Q: The target is a DUF6892 domain-containing protein from Amycolatopsis, or possibly one domain of it: MFRDFNFKLLVIDKLMYQDKLIQPRFQIAEVLHAKGATGDLWEYLDEQDLLYTVLDEARQYFTDLEFTPDQLAAVDELITDGGLDIYHQCSPFWDGEDDLFDITSLDDLALLPNLRVIHDIAGSIMAVPGAEDTLKARGIAVE

The starting design is a 77-residue minibinder: SRAEEFLARVDAVLDRLSGATGPDDLRRIFGGKTTSPAFADRLFKALEAIRAAKDTNDPKALKAAFSAAHIFEELLN

This is the structural model for those sequences.
């Protein structure tokens, strides 16, 4: 369904973490705790060279997550902010300094019939080639 | 606005960490959550980035500041 994983994350953040329409929410800390990460989480991830990656547990869960048409229709805004919950569920210590969550395609806008505005605080949407024309053609405001 | 909401979160983090002038201050504040000196060093660099980004309109700097603020919110709560 979604072609761009990082675009899908924005939709998941809106539905699961902001609006709480998808429950129970995914919590990476609980998943890692169940796998034996009972101490300092930073050191646990550092020892495995995982500090700056999307963790496999999160990637699998969010890749497999599906939406109903009503859930997709409920997405009326998106936010590109470095502090979104979804990003730290994927990479608990992500500091916004790299391109790990950069969006490369806006093809998935077609999946969101009621999207009216994108708050592009991080500039991630407008950095996609052709974004301005694509958003204008779909009647989506960028703030 | 959305930007004002995010800046208020940054200000709250800065207020709670106003006394931190180096990584050792963060180790004292966060104790068992920051036992690694390397992590404390990284956290202090993140705090310096938030302080530097406070009055900026640069989207890249704001992205990093908001990401760092989320980490500090998790540690403080």
């Amino acid at each position: 369904m979604f072609r761009d994983f990082n675009f899908k994350l924005l939709v998941i953040d809106k539905l699961m973490y902001q609006d709480k329409l998808i429950q129970p929410r995914f919590q990476i800390a609980e998943v890692l705790h169940a796998k034996g990460a009972t101490g300092d989480l930073w050191e646990y991830l550092d020892e495995q060279d995982l500090l700056y990656t999307v963790l496999d547990e999160a990637r699998q869960y969010f890749t497999d997550l599906e939406f109903t048409p009503d859930q997709l229709a409920a997405v009326d805004e998106l936010i590109t902010d470095g502090g979104l919950d979804i990003y730290h569920q994927c990479s608990p210590f992500w500091d916004g300094e790299d391109d790990l969550f950069d969006i490369t395609s806006l093809d998935d806008l077609a999946l969101l019939p009621n999207l009216r505005v994108i708050h592009d605080i991080a500039g991630s949407i407008m950095a996609v080639p052709g974004a301005e024309d694509t958003l204008k053609a779909r009647g989506i405001a960028v703030e | 606005s959305r930007a004002e909401e995010f800046l208020a979160r940054v200000d709250a983090v800065l207020d709670r960490l106003s006394g931190a002038t180096g990584p050792d201050d963060l180790r004292r504040i966060f104790g068992g959550k920051t036992t690694s000196p390397a992590f404390a060093d990284r956290l202090f660099k993140a705090l310096e980035a938030i302080r530097a980004a406070k009055d900026t309109n640069d989207p890249k700097a704001l992205k990093a500041a908001f990401s760092a603020a989320h980490i500090f919110e998790e540690l403080l709560n």

Where do they meet?

A: Binder helix 4 lies against the target's Asp81 to Asp98 stretch, mostly loops rich in glycines, acids and aromatics. Helix 1 covers target Ile79, His119 and Ile121, while a binder loop and helix 3 reach target Asp40, Trp42 and Phe93. All structures and binding effects here are computed predictions, not measurements.

Q: The starting design is our template, and any candidate that beats it takes its place. Binder loop residue Lys33 only grazes target Asp40. Does K33F tighten or loosen the modelled complex?

A: It loosens it greatly, leaving no reliable pose. Lysine's charge may suit this acidic target, but its faint contact doesn't explain so large a loss.

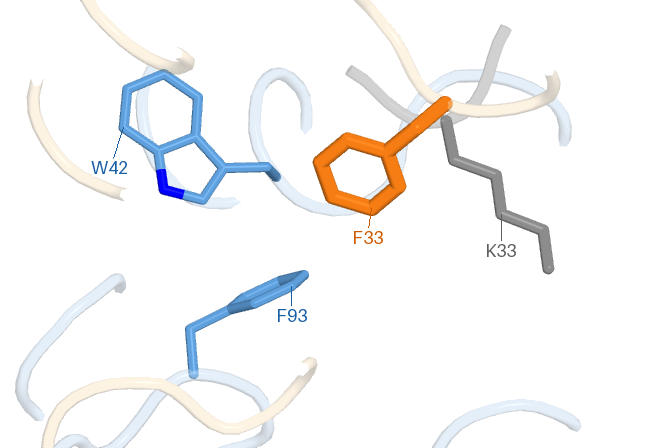
K33F laid onto the template's pose near target Trp42 and Phe93, with the old side chain gray, the new one orange and target residues blue. Here and below, any dashes link polar atoms that lie close in one sampled model; only those that persist from model to model count as bonds in the text.

Q: Phe6, in binder helix 1, rests against target Ile79, Asp81 and Ile121. Is F6S good or bad for binding?

A: Very good, the prediction says, and this becomes the template. Ser6 hydrogen-bonds to target Asp81, whose carboxylate probably prefers a small polar partner to a greasy ring.

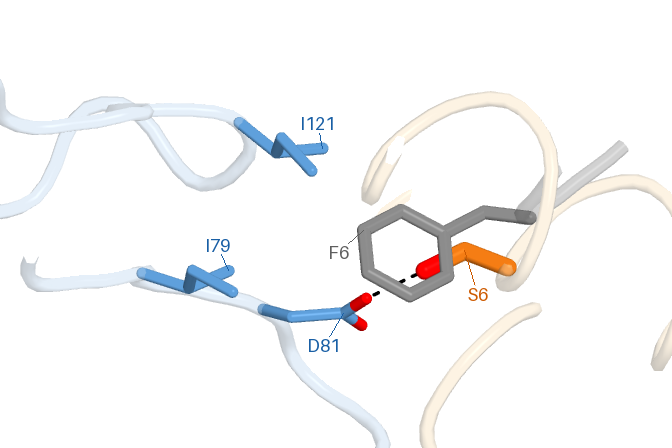
F6S with target Ile79, Asp81 and Ile121.

Q: Phe39, in binder helix 3, lies against target Trp42 and Phe93. Would F39G be worth keeping?

A: Not here, as predicted binding declines. Glycine only brushes target Trp42, so the lost aromatic packing is the likely cost.

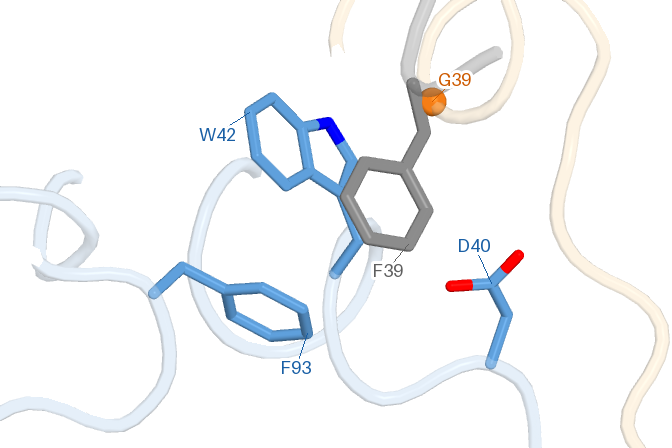
F39G with target Asp40, Trp42 and Phe93.

Q: Binder loop residue Thr35 hydrogen-bonds to target Asp40 through both backbone and side chain. Would T35S make the binder better?

A: Probably not; predicted binding looks unchanged, so threonine stays. Ser35 hardly reaches target Asp40, which suggests those bonds are dispensable in this template.

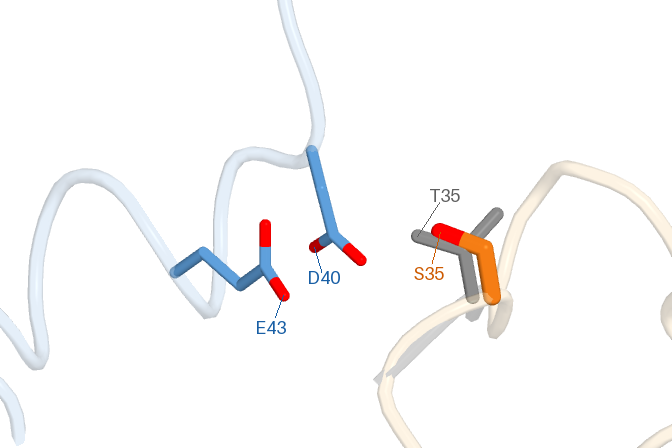
T35S with target Asp40 and Glu43.

Q: Arg2, in binder helix 1, leans on target Ile79. With R2Y, is binding tightened or loosened?

A: Seemingly neither in the model, and the template stands. Tyrosine leans on the same isoleucine, so either side chain can apparently supply that packing.

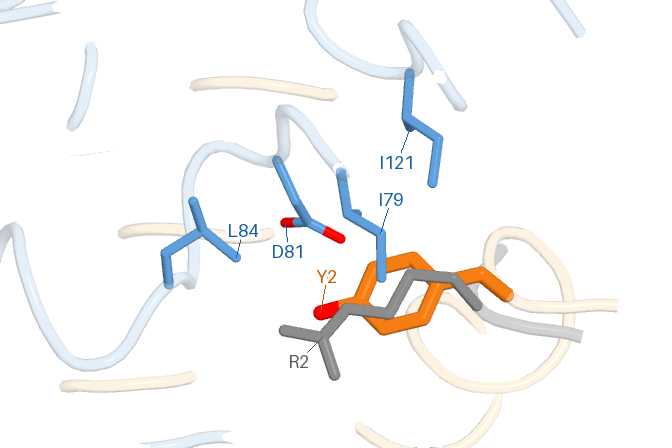
R2Y with target Ile79, Asp81, Leu84 and Ile121.

Q: Ala68, in binder helix 4, has no consistent contact with the target. Is binding preserved, improved or reduced following A68K?

A: Improved, as modelled, and the swap joins the template. Lys68 lies along target Asp95, hydrogen-bonds to its backbone and forms a salt bridge with target Glu97. A long, positive side chain seems to reach an acidic patch that alanine leaves unused.

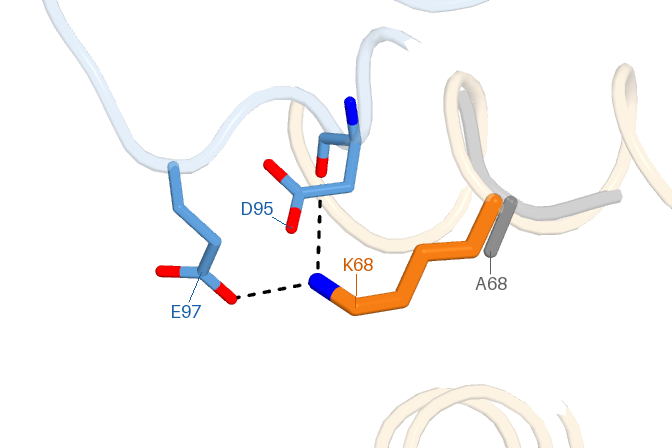
A68K with target Asp95 and Glu97.

Q: Next door, binder Ser67 nestles against target Gly82, Trp94 and Asp95, hydrogen-bonding to target His88 and the backbone of Trp94 and Gly96. Does S67A tighten or loosen the complex?

A: Neither; the modelled complex holds about as well, and the template stays. Alanine keeps the packing without the hydrogen bonds, hinting that fit matters more here than the hydroxyl.

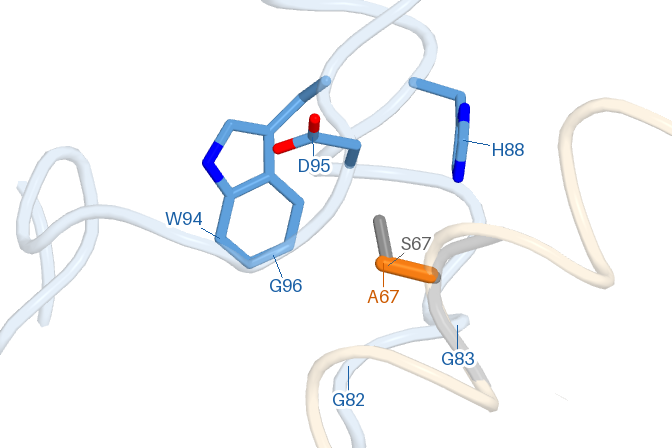
S67A with target Gly82, His88, Trp94, Asp95 and Gly96.

Q: Ala3, in binder helix 1, touches target Ile121. Good or bad for binding: A3L?

A: Neither, by prediction, so it isn't carried forward. Leucine touches the same residue, and its extra bulk finds no new partner.

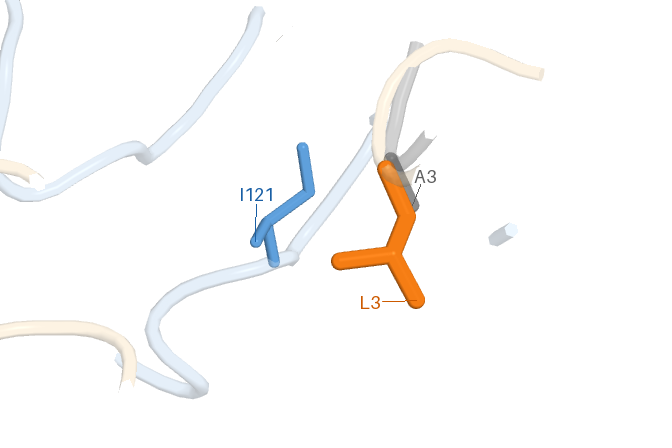
A3L with target Ile121.

Q: In this template, binder Arg2 pairs with target Glu77, touches target Ile79 and His119, and sits near the target's like-charged Lys14. Binder Ala64, in helix 4, touches target Gly96 and Glu97, and binder Lys68 holds target Asp95 and Glu97. Would R2Y+A64K+K68A be worth keeping?

A: No, predicted binding declines sharply. Tyr2 hydrogen-bonds to target Glu77 and Lys64 takes over the salt bridge to target Glu97, but Ala68 scarcely meets target Asp95. Losing binder Lys68 probably contributes, though the three swaps can't be separated.

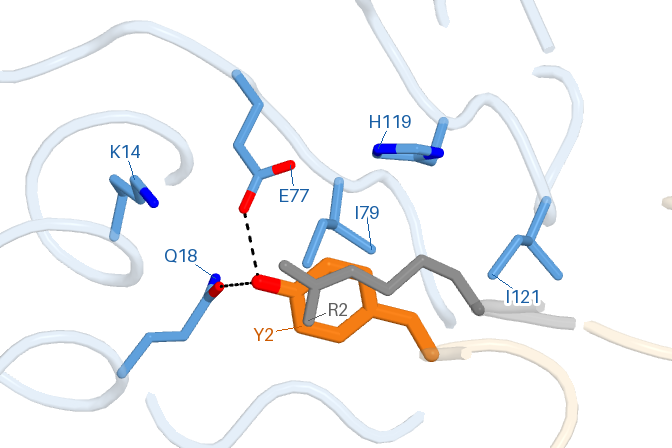
R2Y, one of this candidate's swaps, with target Lys14, Glu77, Ile79 and His119.

Q: Back to binder Ser67, tucked against target Gly82, Trp94 and Asp95. Would S67H make the binder better?

A: Probably not; it looks far worse in the model. Histidine bonds to the backbone of target Gly82 and Trp94 and reaches target Tyr87, but loses the bonds to target His88 and Gly96. Binder Ala3 and Lys63 each lose some packing too, as if the ring props the interface open.

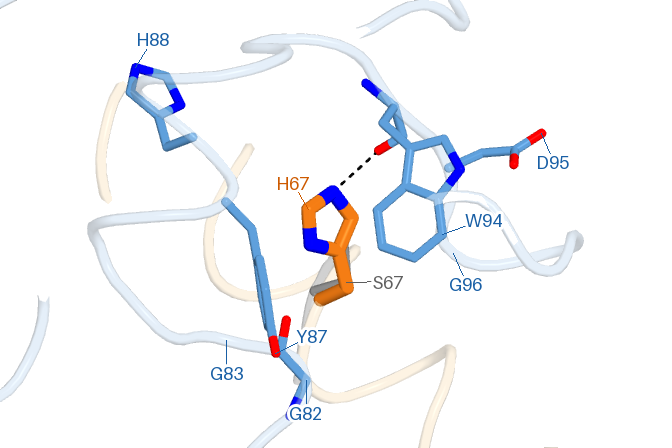
S67H with target Gly82, Tyr87, His88 and Trp94.

Q: Binder loop residue Ser36 sits against target Glu43. With S36L, is binding tightened or loosened?

A: Much loosened, by the look of the prediction, which can't place the binder with any certainty. A larger, oily side chain may fit poorly beside that acid.

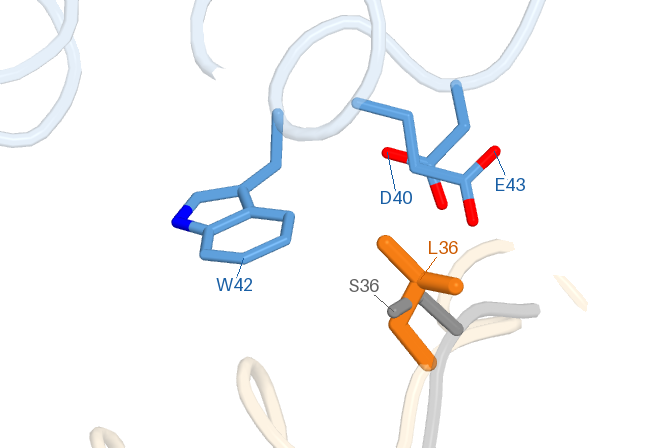
S36L laid onto the template's pose, with target Asp40, Trp42 and Glu43.

Q: Binder Ala3 still touches target Ile121. Is binding preserved, improved or reduced following A3M?

A: Preserved, as computed, and alanine stays. Methionine makes the same contact as alanine and leucine, so this spot seems to tolerate size without rewarding it.

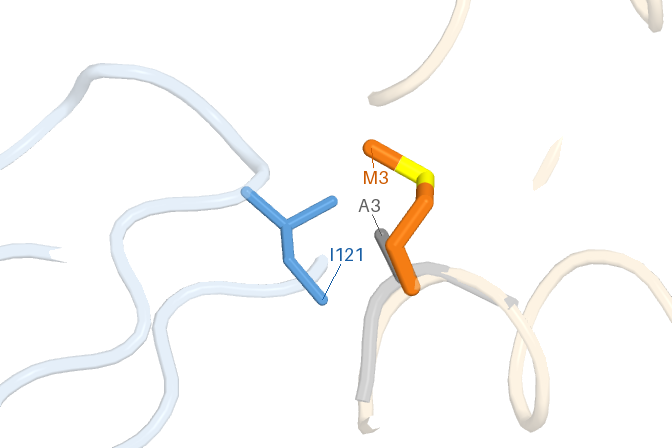
A3M with target Ile121.

Q: Does S67L, replacing the binder serine bonded to target His88, Trp94 and Gly96, tighten or loosen the complex?

A: It loosens the modelled complex severely, and no dependable pose emerges. A branched leucine is probably too big to sit so close to the target's backbone.

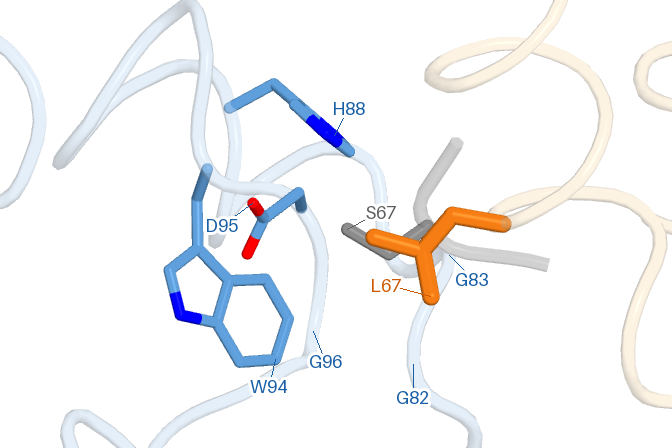
S67L with target Gly82, His88, Trp94 and Gly96.

Q: Binder loop residue Thr34 grazes target Asp40, binder Phe39 lies on target Trp42 and Phe93, and binder Ser67 has those same hydrogen bonds. Is T34V+F39G+S67A good or bad for binding?

A: Good, in the prediction, and all three enter the template. Val34 still only grazes target Asp40, Gly39 gives up the aromatic packing, and Ala67 keeps its snug fit and a backbone bond to target His88. Binder Gly32 gains a backbone-to-backbone bond with target Asp40 and binder His70 bonds to target Asp85, while binder Lys63 loses its bond to target Asp98. The loop may settle better, but no single swap earns the credit: on their own, F39G looks worse in an earlier template and S67A looks neutral.

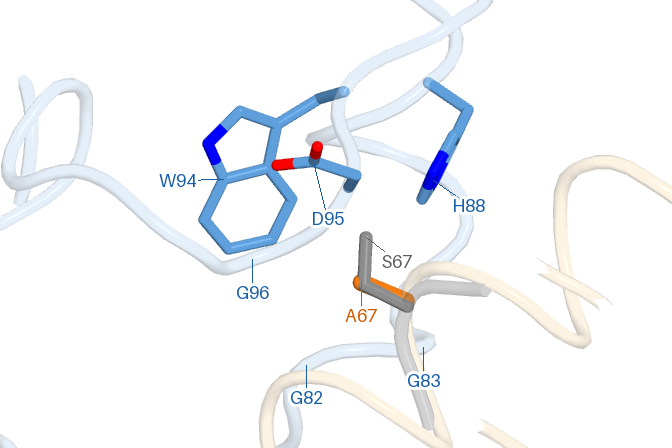
S67A, one of this candidate's swaps, with target Gly82, His88, Trp94 and Asp95.

Q: Binder Val34 has just that light touch on target Asp40. Would V34N be worth keeping?

A: No, expected binding falls steeply. The pose shifts, Asn34 skims target Gly96 instead, and binder Gly32 and Thr35 lose their backbone bonds to target Asp40. Valine may matter by shaping the loop.

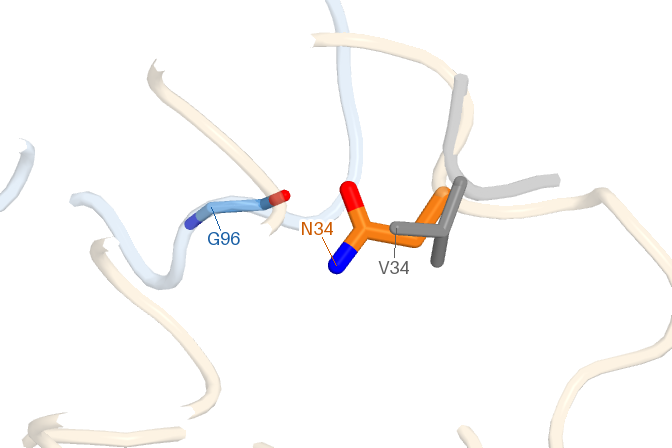
V34N with target Gly96, the old binder laid onto the new pose.

Q: Besides that valine, binder Leu43 in helix 3 brushes target Phe93, and binder Ala67 fits against target Gly82, Trp94 and Asp95. Would V34T+L43V+A67R make the binder better?

A: Probably not; the prediction is far worse. Arg67 bonds to the backbone of target Ser91, Pro92 and Trp94, but binder Thr34 and Val43 make no lasting contact, and the loop loses backbone bonds to target Asp40. Bulk at position 67 is a plausible cause, though not isolated here.

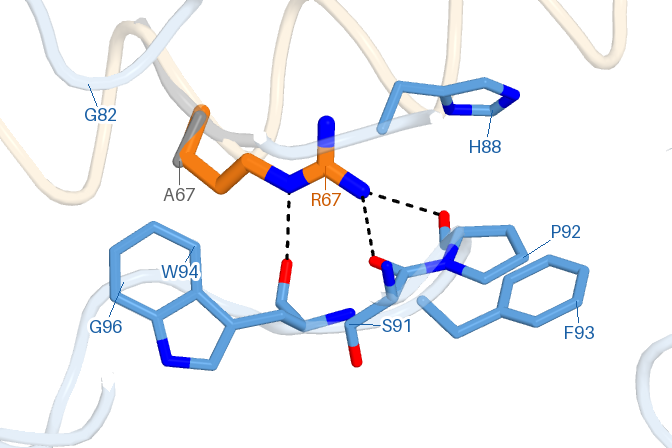
A67R, one of this candidate's swaps, with target His88, Ser91, Pro92 and Trp94.

Q: Binder Lys33 skims target Gly39, Asp40 and Leu41, binder Thr35 bonds to target Asp40, and binder Ala67 sits in its niche by target Trp94. With K33F+T35S+A67S, is binding tightened or loosened?

A: Greatly loosened, by the look of the model. Both serines make hydrogen bonds, but Phe33 only brushes target Asp40, Leu41 and Trp42, and binder Gly32 loses its backbone bond. K33F is the likeliest cause, given how it fares alone.

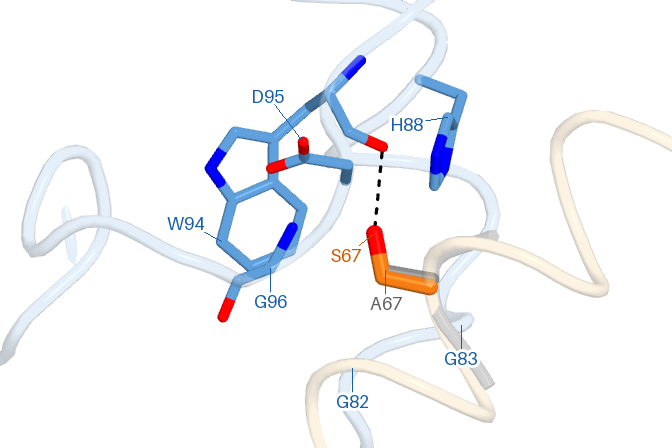
A67S, one of this candidate's swaps, with target Gly82, His88, Trp94 and Gly96.

Q: Take binder Ala67 by itself, against target Gly82, Trp94 and Asp95. Is binding preserved, improved or reduced following A67Y?

A: Heavily reduced, the model predicts. Tyrosine reaches target Tyr87 and Gly96 but loses the backbone bond to target His88, while binder Ala3, Lys63 and Phe66 all lose some packing. That again suggests crowding.

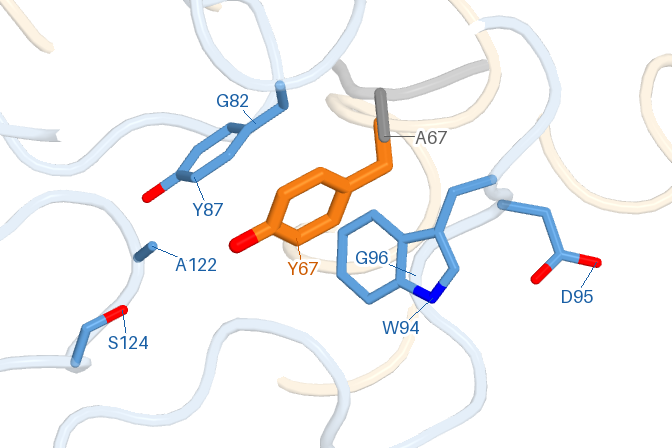
A67Y with target Gly82, Tyr87, Trp94, Asp95 and Gly96.

Q: Lys63, in binder helix 4, rests on target Gly96 and Ala122. Does K63L tighten or loosen the complex?

A: It loosens the computed complex a great deal. Leucine keeps both contacts and adds target Trp94, so local packing doesn't explain it. Removing a positive charge near target Asp98 and Asp102 may be the cost, and binder Gly32 also loses its bond to target Asp40.

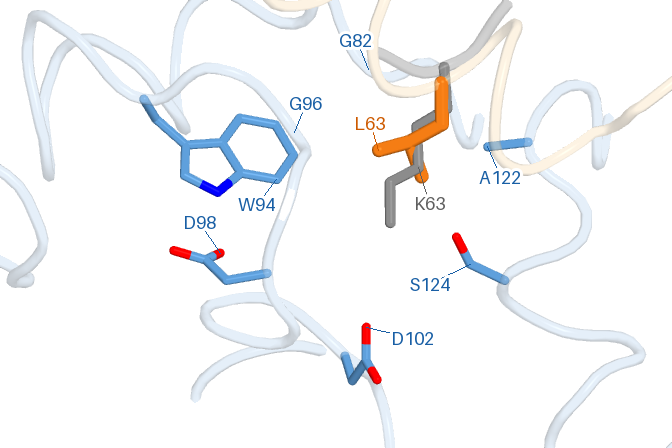
K63L with target Trp94, Gly96, Asp98, Asp102 and Ala122.

Q: Which candidate comes out best overall?

A: The one carrying F6S+T34V+F39G+S67A+A68K, which has a confidently modelled interface and is predicted to bind far better than the start: SRAEESLARVDAVLDRLSGATGPDDLRRIFGGKVTSPAGADRLFKALEAIRAAKDTNDPKALKAAFAKAHIFEELLN

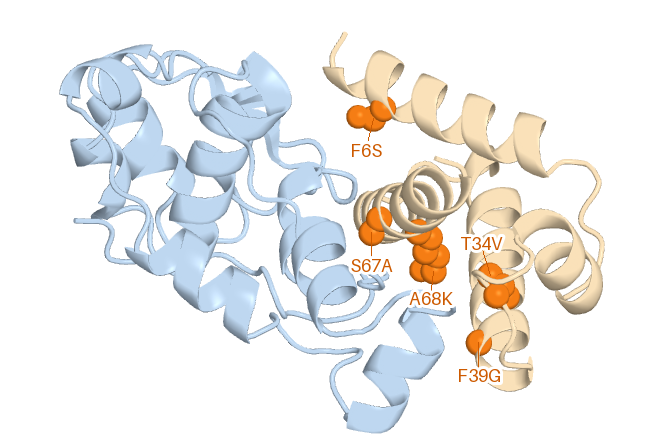
The whole final complex, with the target pale blue, the binder pale orange and side chains that differ from the start as orange spheres.

Q: So what does this target want from a binder?

A: The predictions favor a helix 4 that sits close against the target's loops. Binder position 67 should be small, alanine or serine. Around it, binder Phe66 covers target Gly82 and Ile121, binder His70 bonds to target Gly83 and Asp85, and binder Ile71 meets target Phe93, though no swap tests those three. Positive side chains suit the acidic rim: lysine at binder positions 63 and 68, with binder Arg42 pairing with target Asp95.

On helix 1, they favor a small polar serine at position 6, facing target Asp81, while positions 2 and 3 look more forgiving. In the binder loop, they favor Lys33, Val34 and Ser36, with the backbone placed to bond to target Asp40. Glycine at binder position 39 is favored only in company with Val34 and Ala67.

The things to avoid in the binder are bulk at 67, phenylalanine at 6 or 33, leucine at 36 or 63, and asparagine at 34. A side chain that touches more of the target can still lower predicted binding, probably by disturbing the fit of its neighbors.